Nanobody variants against an archaeal ChsH2 rubredoxin-like zinc ribbon domain-containing protein

Target sequence: MELGAYRWKAPVGYLDEYVKSFRERKIIGSLCASCGRVYVPPREICARCFTETAEKVEVSQYGEVLAFLVSPPLEKGKVVIAGIDAVQAGFLKEGEQIILAMVRFEGTSSSLVLPLINTEPEKVRVGMKVKAVWAEECKGKLADLIGVEPAFEVIYK

Starting nanobody: EVQLVESGGGLVQPGGSLTLSCAASGSTFGIIWMAWYRQAPGKKRELVAGITSGGSTSYMDSVKGRFTISRDNAKNSVYLQMNSLRAEDTAVYYCAAKPADTVPGLYWGQGTLVTVSS

The predicted pose of the binder on its target:
Amino acid sequence: MELGAYRWKAPVGYLDEYVKSFRERKIIGSLCASCGRVYVPPREICARCFTETAEKVEVSQYGEVLAFLVSPPLEKGKVVIAGIDAVQAGFLKEGEQIILAMVRFEGTSSSLVLPLINTEPEKVRVGMKVKAVWAEECKGKLADLIGVEPAFEVIYK
Amino acid sequence: EVQLVESGGGLVQPGGSLTLSCAASGSTFGIIWMAWYRQAPGKKRELVAGITSGGSTSYMDSVKGRFTISRDNAKNSVYLQMNSLRAEDTAVYYCAAKPADTVPGLYWGQGTLVTVSS
């Protein structure tokens, strides 16, 4: 299916590999061979070295919350997406809160914003460990990565 | 802290072959990428070949078809099979690794000298 307003080549080859790896439930970063920084999502150019980050690497699906926000309880008519009331249309339940987390996956030098699910807002804190959550059927689309959920460290004596 | 120990360097005639080995120890994290770099006198260090934990490889243009990188994930070891060696391949070869930890940068071995000379 083609989006009608956009039919031109974009320089998104690094993101294509990232999204295609979702078919295998893998998170791909780009590595700078000069300094060892790893970017998720992949970048073309290292922010420190200004050289190509050409090496693609699979990274851990465990990460850490660096920051978060919690929406107020959602109300009918207050979340309108493309002219559709998200609560009335059933996309979100009235009274429900959405948590968005800035997540850094282990081994990486960047962060991305993902939904934080399967927890209550009062349990969320900076430094909290999380892991990736995937759709039941991953088709190589951005939506395959649903978000993150709490993960607990295994404590060794 | 990750420690890398290279071996296999030496003197070889043009057209000959060598296998370099590097073992990583001390990592409590998986190693997501391992690589061989080289540095010839008066030149900057350059990436020769790299390999991910999943087996995907990359090579500099001048070594494609002659060098093969491989790794053994169980031993945290990486190997460089160098065939059809040429004088311009003479350099100190360094092993490098990127573990899945929060420490920025790469870990480096001490280097092993490869000399291609008649």

The site on this zinc ribbon protein combined strand residues, including Leu31, Gly36, Val38, Glu55 and Val57, with loops carrying Ala33, Cys35 and Gly107. At the start, the binder's Trp33 in CDR1 lay against target Leu31, Ala33, Glu55 and Val57. Ser58 in CDR2 hydrogen-bonded to target Glu55, and the CDR3 backbone paired with that of target Cys35 and Gly107. Numbering runs sequentially along each chain and follows no antibody scheme. All structures and outcomes here were computed, and none was tested experimentally.

1. The bottom line on P104D was improved predicted binding over the starting design. Pro104 in CDR3 had made no lasting contact, whereas aspartate lay against target Arg37 and formed salt bridges with it and Arg48. The binder's Val103 also gained packing and a backbone hydrogen bond with target Ser109, although its Lys98 left target Leu31. Pairing an acid with two arginines probably helped, as may freeing the backbone from proline. The edit was kept.

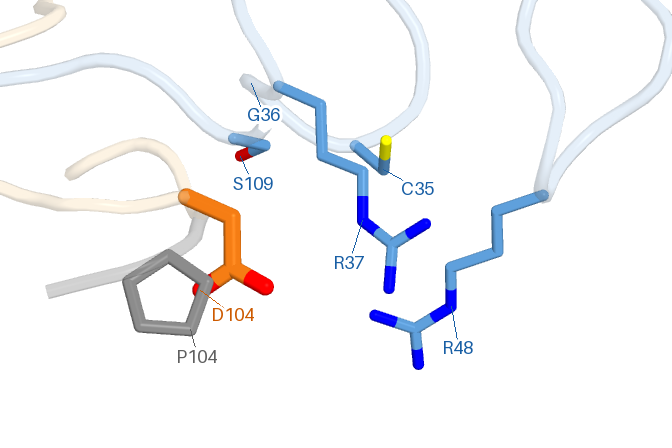
P104D beside target Arg37, Arg48 and Ser109, with the old side chain in gray, the new one in orange and target residues in blue. Throughout, dashed lines are the polar contacts of just the one model drawn; a bond that most other predictions lack is treated as absent in the text.

2. D101G seemed to diminish predicted affinity sharply relative to the best design so far. Asp101 in CDR3 had rested against target Glu106 despite their like charges. Glycine removed that apparent repulsion, yet the binder could no longer be placed reliably on the target. Added flexibility may have unsettled the loop, and aspartate stayed.

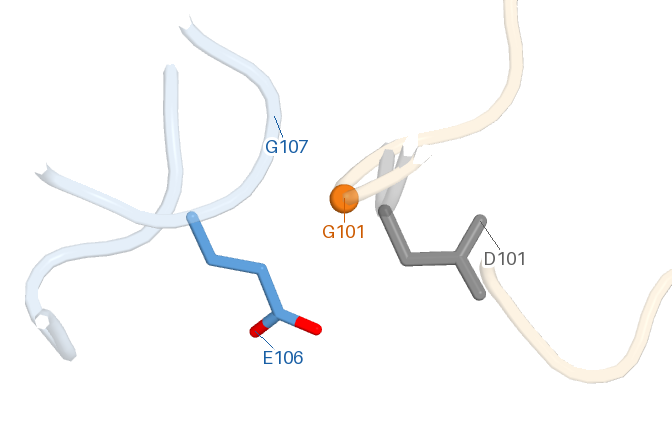
D101G overlaid on the earlier design's pose, with target Glu106 and Gly107.

3. The D104E variant showed essentially unchanged binding in the prediction. Like aspartate, glutamate lay against target Arg37 and formed salt bridges with Arg37 and Arg48. These long, flexible side chains could apparently accommodate an extra methylene in their partner. The binder retained Asp104.

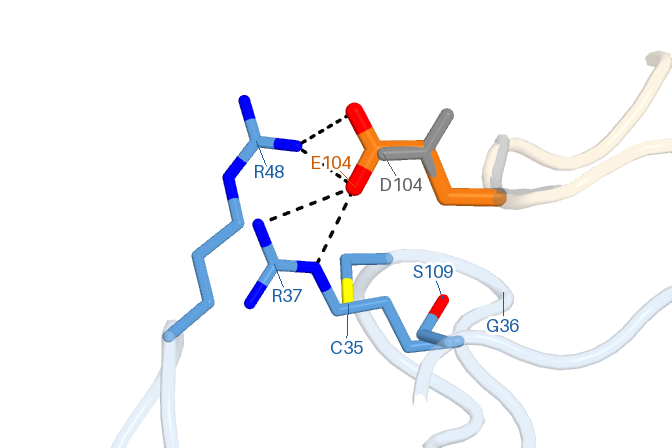
D104E with target Arg37, Arg48 and Ser109.

4. The variant combining P99A, D101N and L106F was predicted to engage the target far less strongly than the best design so far did. In CDR3, position 99 still had no stable contact, Asn101 only grazed target Glu106, Gly107 and Tyr156, and Phe106 traded leucine's packing on target Gly36 for a faint contact with Cys35. The binder shifted, taking its Trp33 away from target Leu31, Glu55 and Val57 and toward Ala33 and Cys35. That displacement plausibly drove the loss, but this variant could not assign it to one edit. None was carried forward.

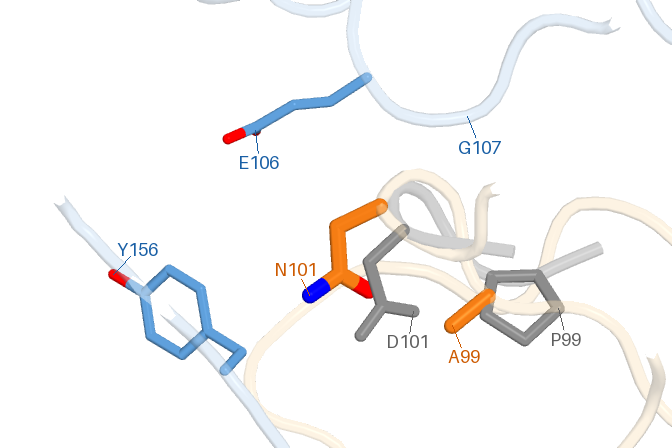
D101N and P99A with target Glu106, Gly107 and Tyr156.

5. For T52A, the verdict was improved computed binding. Thr52 in CDR2 had packed against target Val57, while the smaller alanine only brushed Lys56 and Val57. Elsewhere, the binder's Lys98 regained target Leu31. Removing a branched side chain may have let the surfaces settle together, though the local contacts did not explain the gain. Ala52 joined Asp104 in the best design so far.

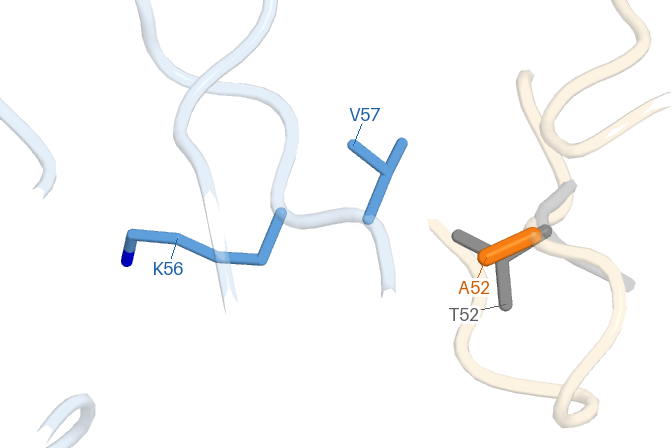
T52A next to target Lys56 and Val57.

6. L106F seemed to leave modelled affinity intact. The binder's Leu106 had contacted target Gly36, and the broader ring reached Leu31 and Ala33 as well. However, binder Asp104 lost its salt bridge to target Arg37, and binder Lys98 and Val103 lost their packing on target Leu31 and Ser109, respectively. Gains and losses apparently cancelled, and leucine stayed.

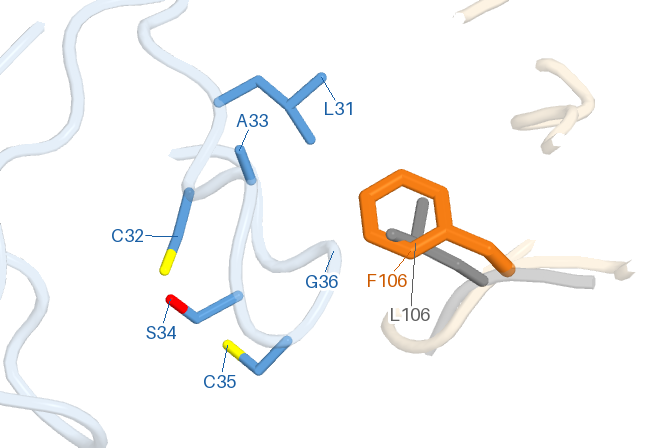
L106F with the target stretch from Leu31 to Gly36.

7. The variant with F29I, S58T and L106Y showed much poorer predicted binding. Phe29 in CDR1 had leaned on target Tyr156, a contact isoleucine did not maintain. Thr58 in CDR2 sat against target Ala33 and Ser34, giving up serine's hydrogen bond to Glu55. Binder position 106 moved from target Gly36 to Cys35, where tyrosine packed and hydrogen-bonded to the backbone, and binder Lys98 left target Leu31. Losing the aromatic pairing or the Glu55 bond could have been costly, but the effects were not separable. All three edits were dropped.

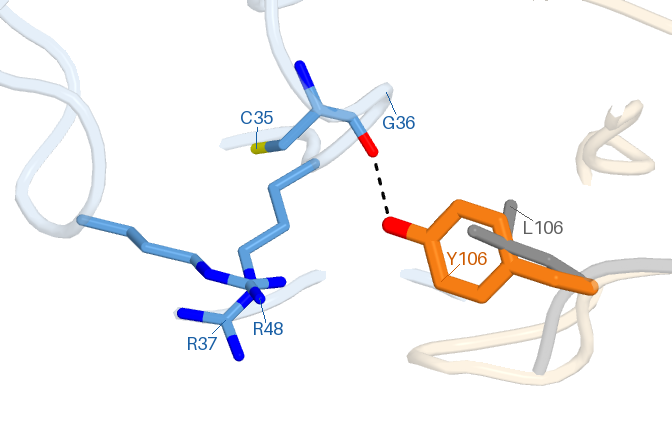
L106Y with target Cys35, Gly36, Arg37 and Arg48, the old binder overlaid on the new pose.

8. The V103L variant was expected to engage the target about as strongly as the best design so far did. Leucine at this CDR3 position preserved the backbone hydrogen bond to target Ser109 but lost valine's packing there. That suggested the main chain mattered more than the exact shape of the side chain. Valine was retained.

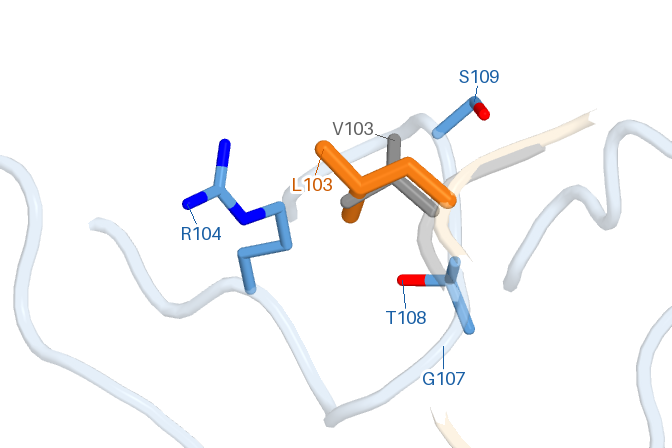
V103L with target Arg104, Gly107, Thr108 and Ser109.

9. The net result of I32L, S58N and D101H was little change in predicted binding. Leu32 in CDR1 covered target Val57 as isoleucine had. Asn58 in CDR2 preserved the hydrogen bond to target Glu55 and added packing, while binder Trp33 gained a hydrogen bond to the same glutamate. His101 in CDR3 gave up aspartate's contact with target Glu106 and only skimmed Gly107. Gains around Glu55 may have masked a cost at position 101, so histidine was not shown to be harmless alone. The edits were not adopted.

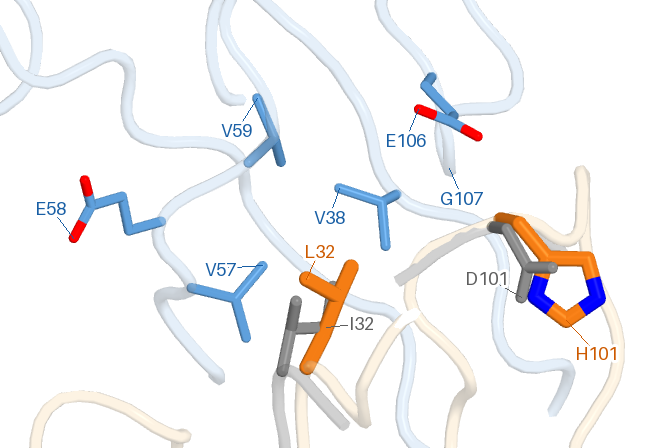
I32L and D101H with target Val38, Val57, Glu106 and Gly107.

10. D101N alone appeared to diminish computed affinity. Asparagine rested against target Glu106 just as aspartate had, so the contacts offered no explanation. Because the two are close in size, the carboxylate may have mattered in another way, perhaps by supporting the shape of CDR3. The binder kept Asp101.

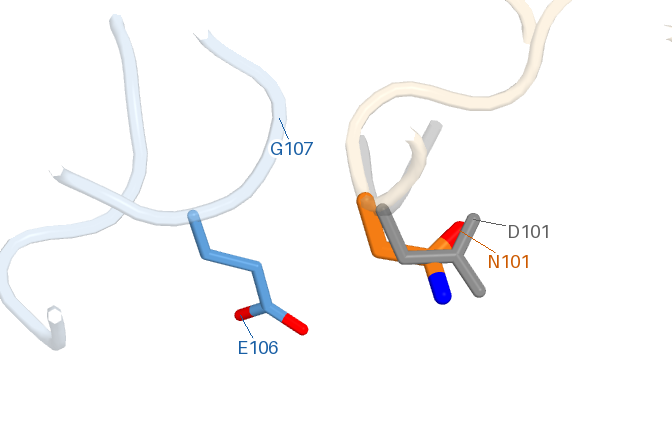
D101N beside target Glu106 and Gly107.

11. The W33Y variant showed poorer modelled binding. Tyrosine at this CDR1 position retained tryptophan's contacts with target Leu31, Glu55 and Val57 and added a hydrogen bond to Glu55, while binder Ala52 settled against Val57. The larger indole probably covered the nonpolar patch better, an advantage the extra hydrogen bond did not replace. Tryptophan stayed.

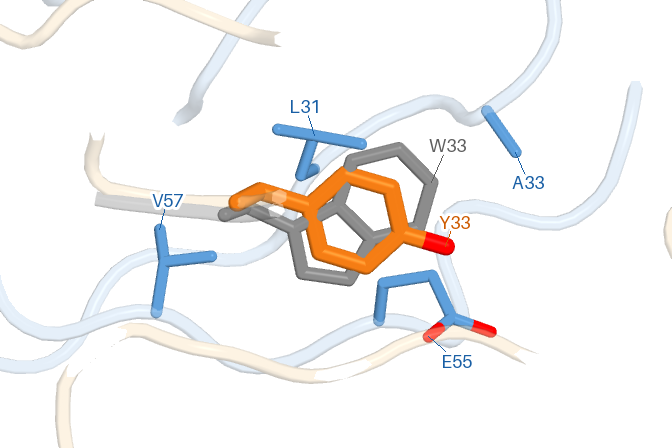
W33Y with target Leu31, Ala33, Glu55 and Val57.

12. With P99A, D104W and L106F, the binder was predicted to engage the target more strongly than the best design so far did. Its Trp104 gave up both salt bridges but stayed against target Arg37, where an indole could suit the flat, charged guanidinium group. Its Phe106 extended leucine's contact with target Gly36 to Leu31, Ala33 and Cys35, and position 99, previously without a stable contact, just reached target Gly107. Binder Lys98 moved from target Leu31 to Val38 and Gly107, and binder Ala100 gained target Glu106. L106F alone had been neutral, which suggested that the other edits or their combination reseated CDR3. All three were carried forward.

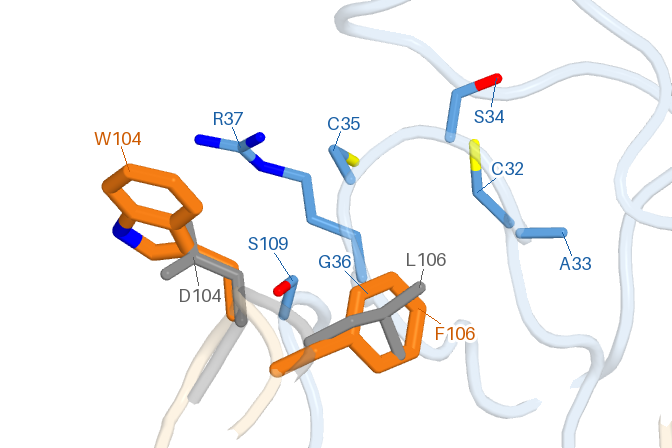
L106F and D104W with target Ala33, Cys35, Gly36, Arg37 and Ser109.

13. The bottom line on G105T was far poorer predicted binding. Gly105 in CDR3 had formed a main-chain hydrogen bond with the backbone of target Cys35, and with threonine no dependable arrangement of the complex emerged. That close approach probably left little room for a branched side chain, or needed backbone angles that favor glycine. The edit was discarded.

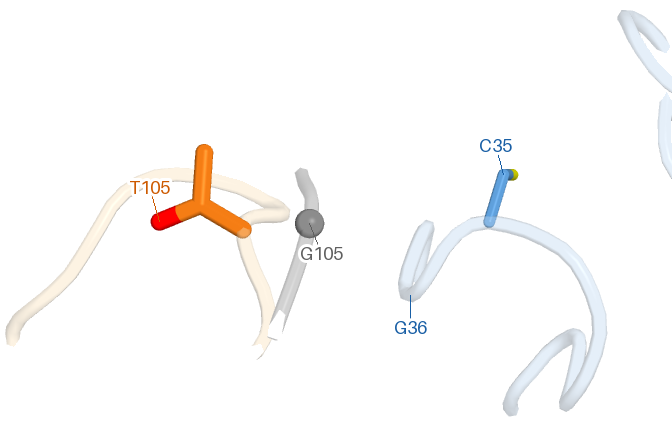
G105T overlaid on the earlier design's pose, with target Cys35 and Gly36.

14. D101N, now in the altered CDR3, again seemed to lower predicted affinity. Asp101 had only a glancing contact with target Tyr156, and asparagine held no consistent contact. Nearby, binder Lys98 lost target Val38 and Gly107, and binder Ala100 lost target Glu106. This fitted an indirect role for aspartate in organizing the loop, and it was retained.

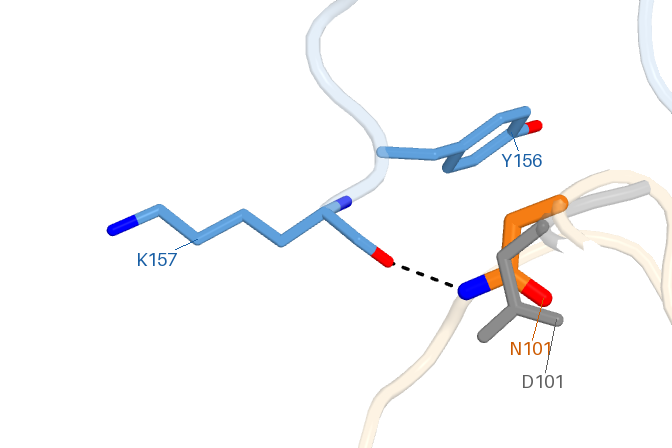
D101N with target Tyr156 and Lys157.

15. The G30M variant showed about the same computed binding as the best design so far. Gly30 in CDR1 had scarcely reached target Tyr156, whereas methionine lay along target Glu58, Val59 and Ser60. Binder Ala52 and Lys98 also picked up target Val57 and Leu31, respectively. The added contact brought no clear benefit, perhaps because ordering a flexible side chain offset it. Glycine stayed.

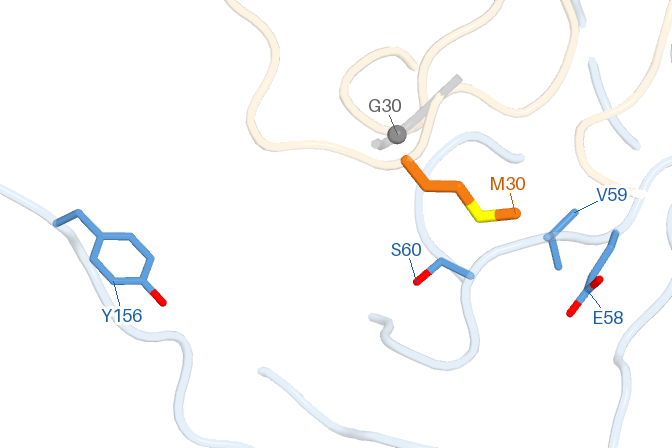
G30M with target Glu58, Val59, Ser60 and Tyr156.

16. The W33P variant was modelled as engaging the target far less strongly than the best design so far did. The binder's Trp33 had spanned target Leu31, Glu55 and Val57, and with proline the binder's placement became uncertain. Proline removed both the aromatic surface and a backbone hydrogen-bond donor, so it may have disturbed the local fold as well as the interface. The edit was rejected.

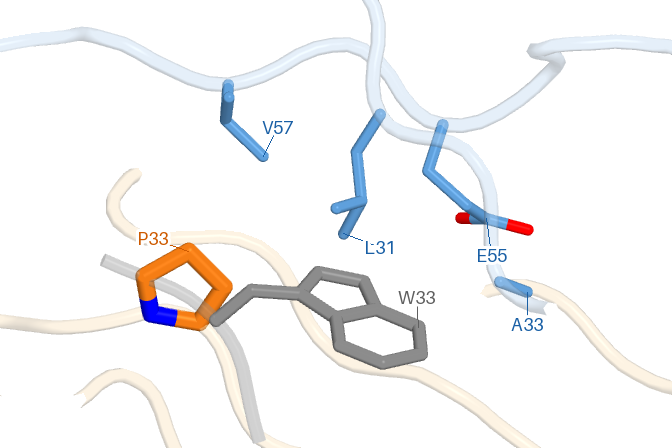
W33P overlaid on the earlier design's pose, with target Leu31, Ala33, Glu55 and Val57.

The best design overall was variant 12, which differed from the start by T52A, P99A, P104W and L106F. Its predicted binding was far better than that of the starting nanobody, and its interface was modelled with confidence.

Final nanobody: EVQLVESGGGLVQPGGSLTLSCAASGSTFGIIWMAWYRQAPGKKRELVAGIASGGSTSYMDSVKGRFTISRDNAKNSVYLQMNSLRAEDTAVYYCAAKAADTVWGFYWGQGTLVTVSS

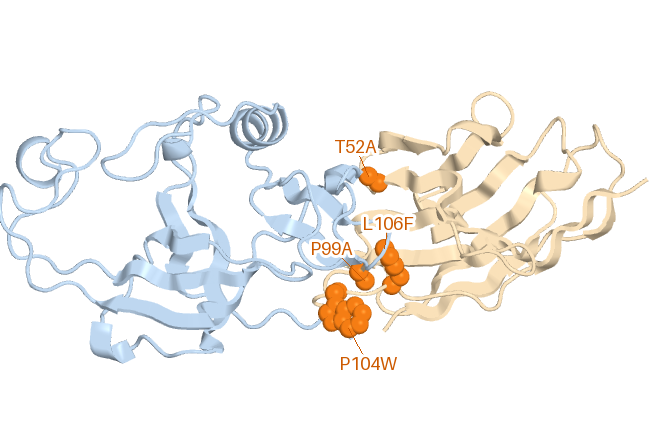
The whole final complex, with the target in pale blue, the binder in pale orange and the side chains that differ from the start as orange spheres.

The predictions favored a large aromatic residue at binder position 33, with tryptophan the best of those tried over target Leu31, Glu55 and Val57. Nearby, they preferred alanine to threonine at binder position 52 and were consistent with a hydrogen-bond donor at 58 facing target Glu55. CDR3 carried much of the remaining interface, with hydrogen bonds involving backbone atoms linking its Lys98, Ala100, Val103 and Gly105 to the target. Binder position 104 suited a partner for target Arg37, either an acid or, alongside Ala99 and Phe106, tryptophan. In that combination, the binder's Phe106 covered target Leu31, Ala33, Cys35 and Gly36.

The predictions argued against shrinking the binder's Trp33, putting a branched residue in place of Gly105, or changing Asp101 to glycine or asparagine, even where that aspartate made little direct contact with the target.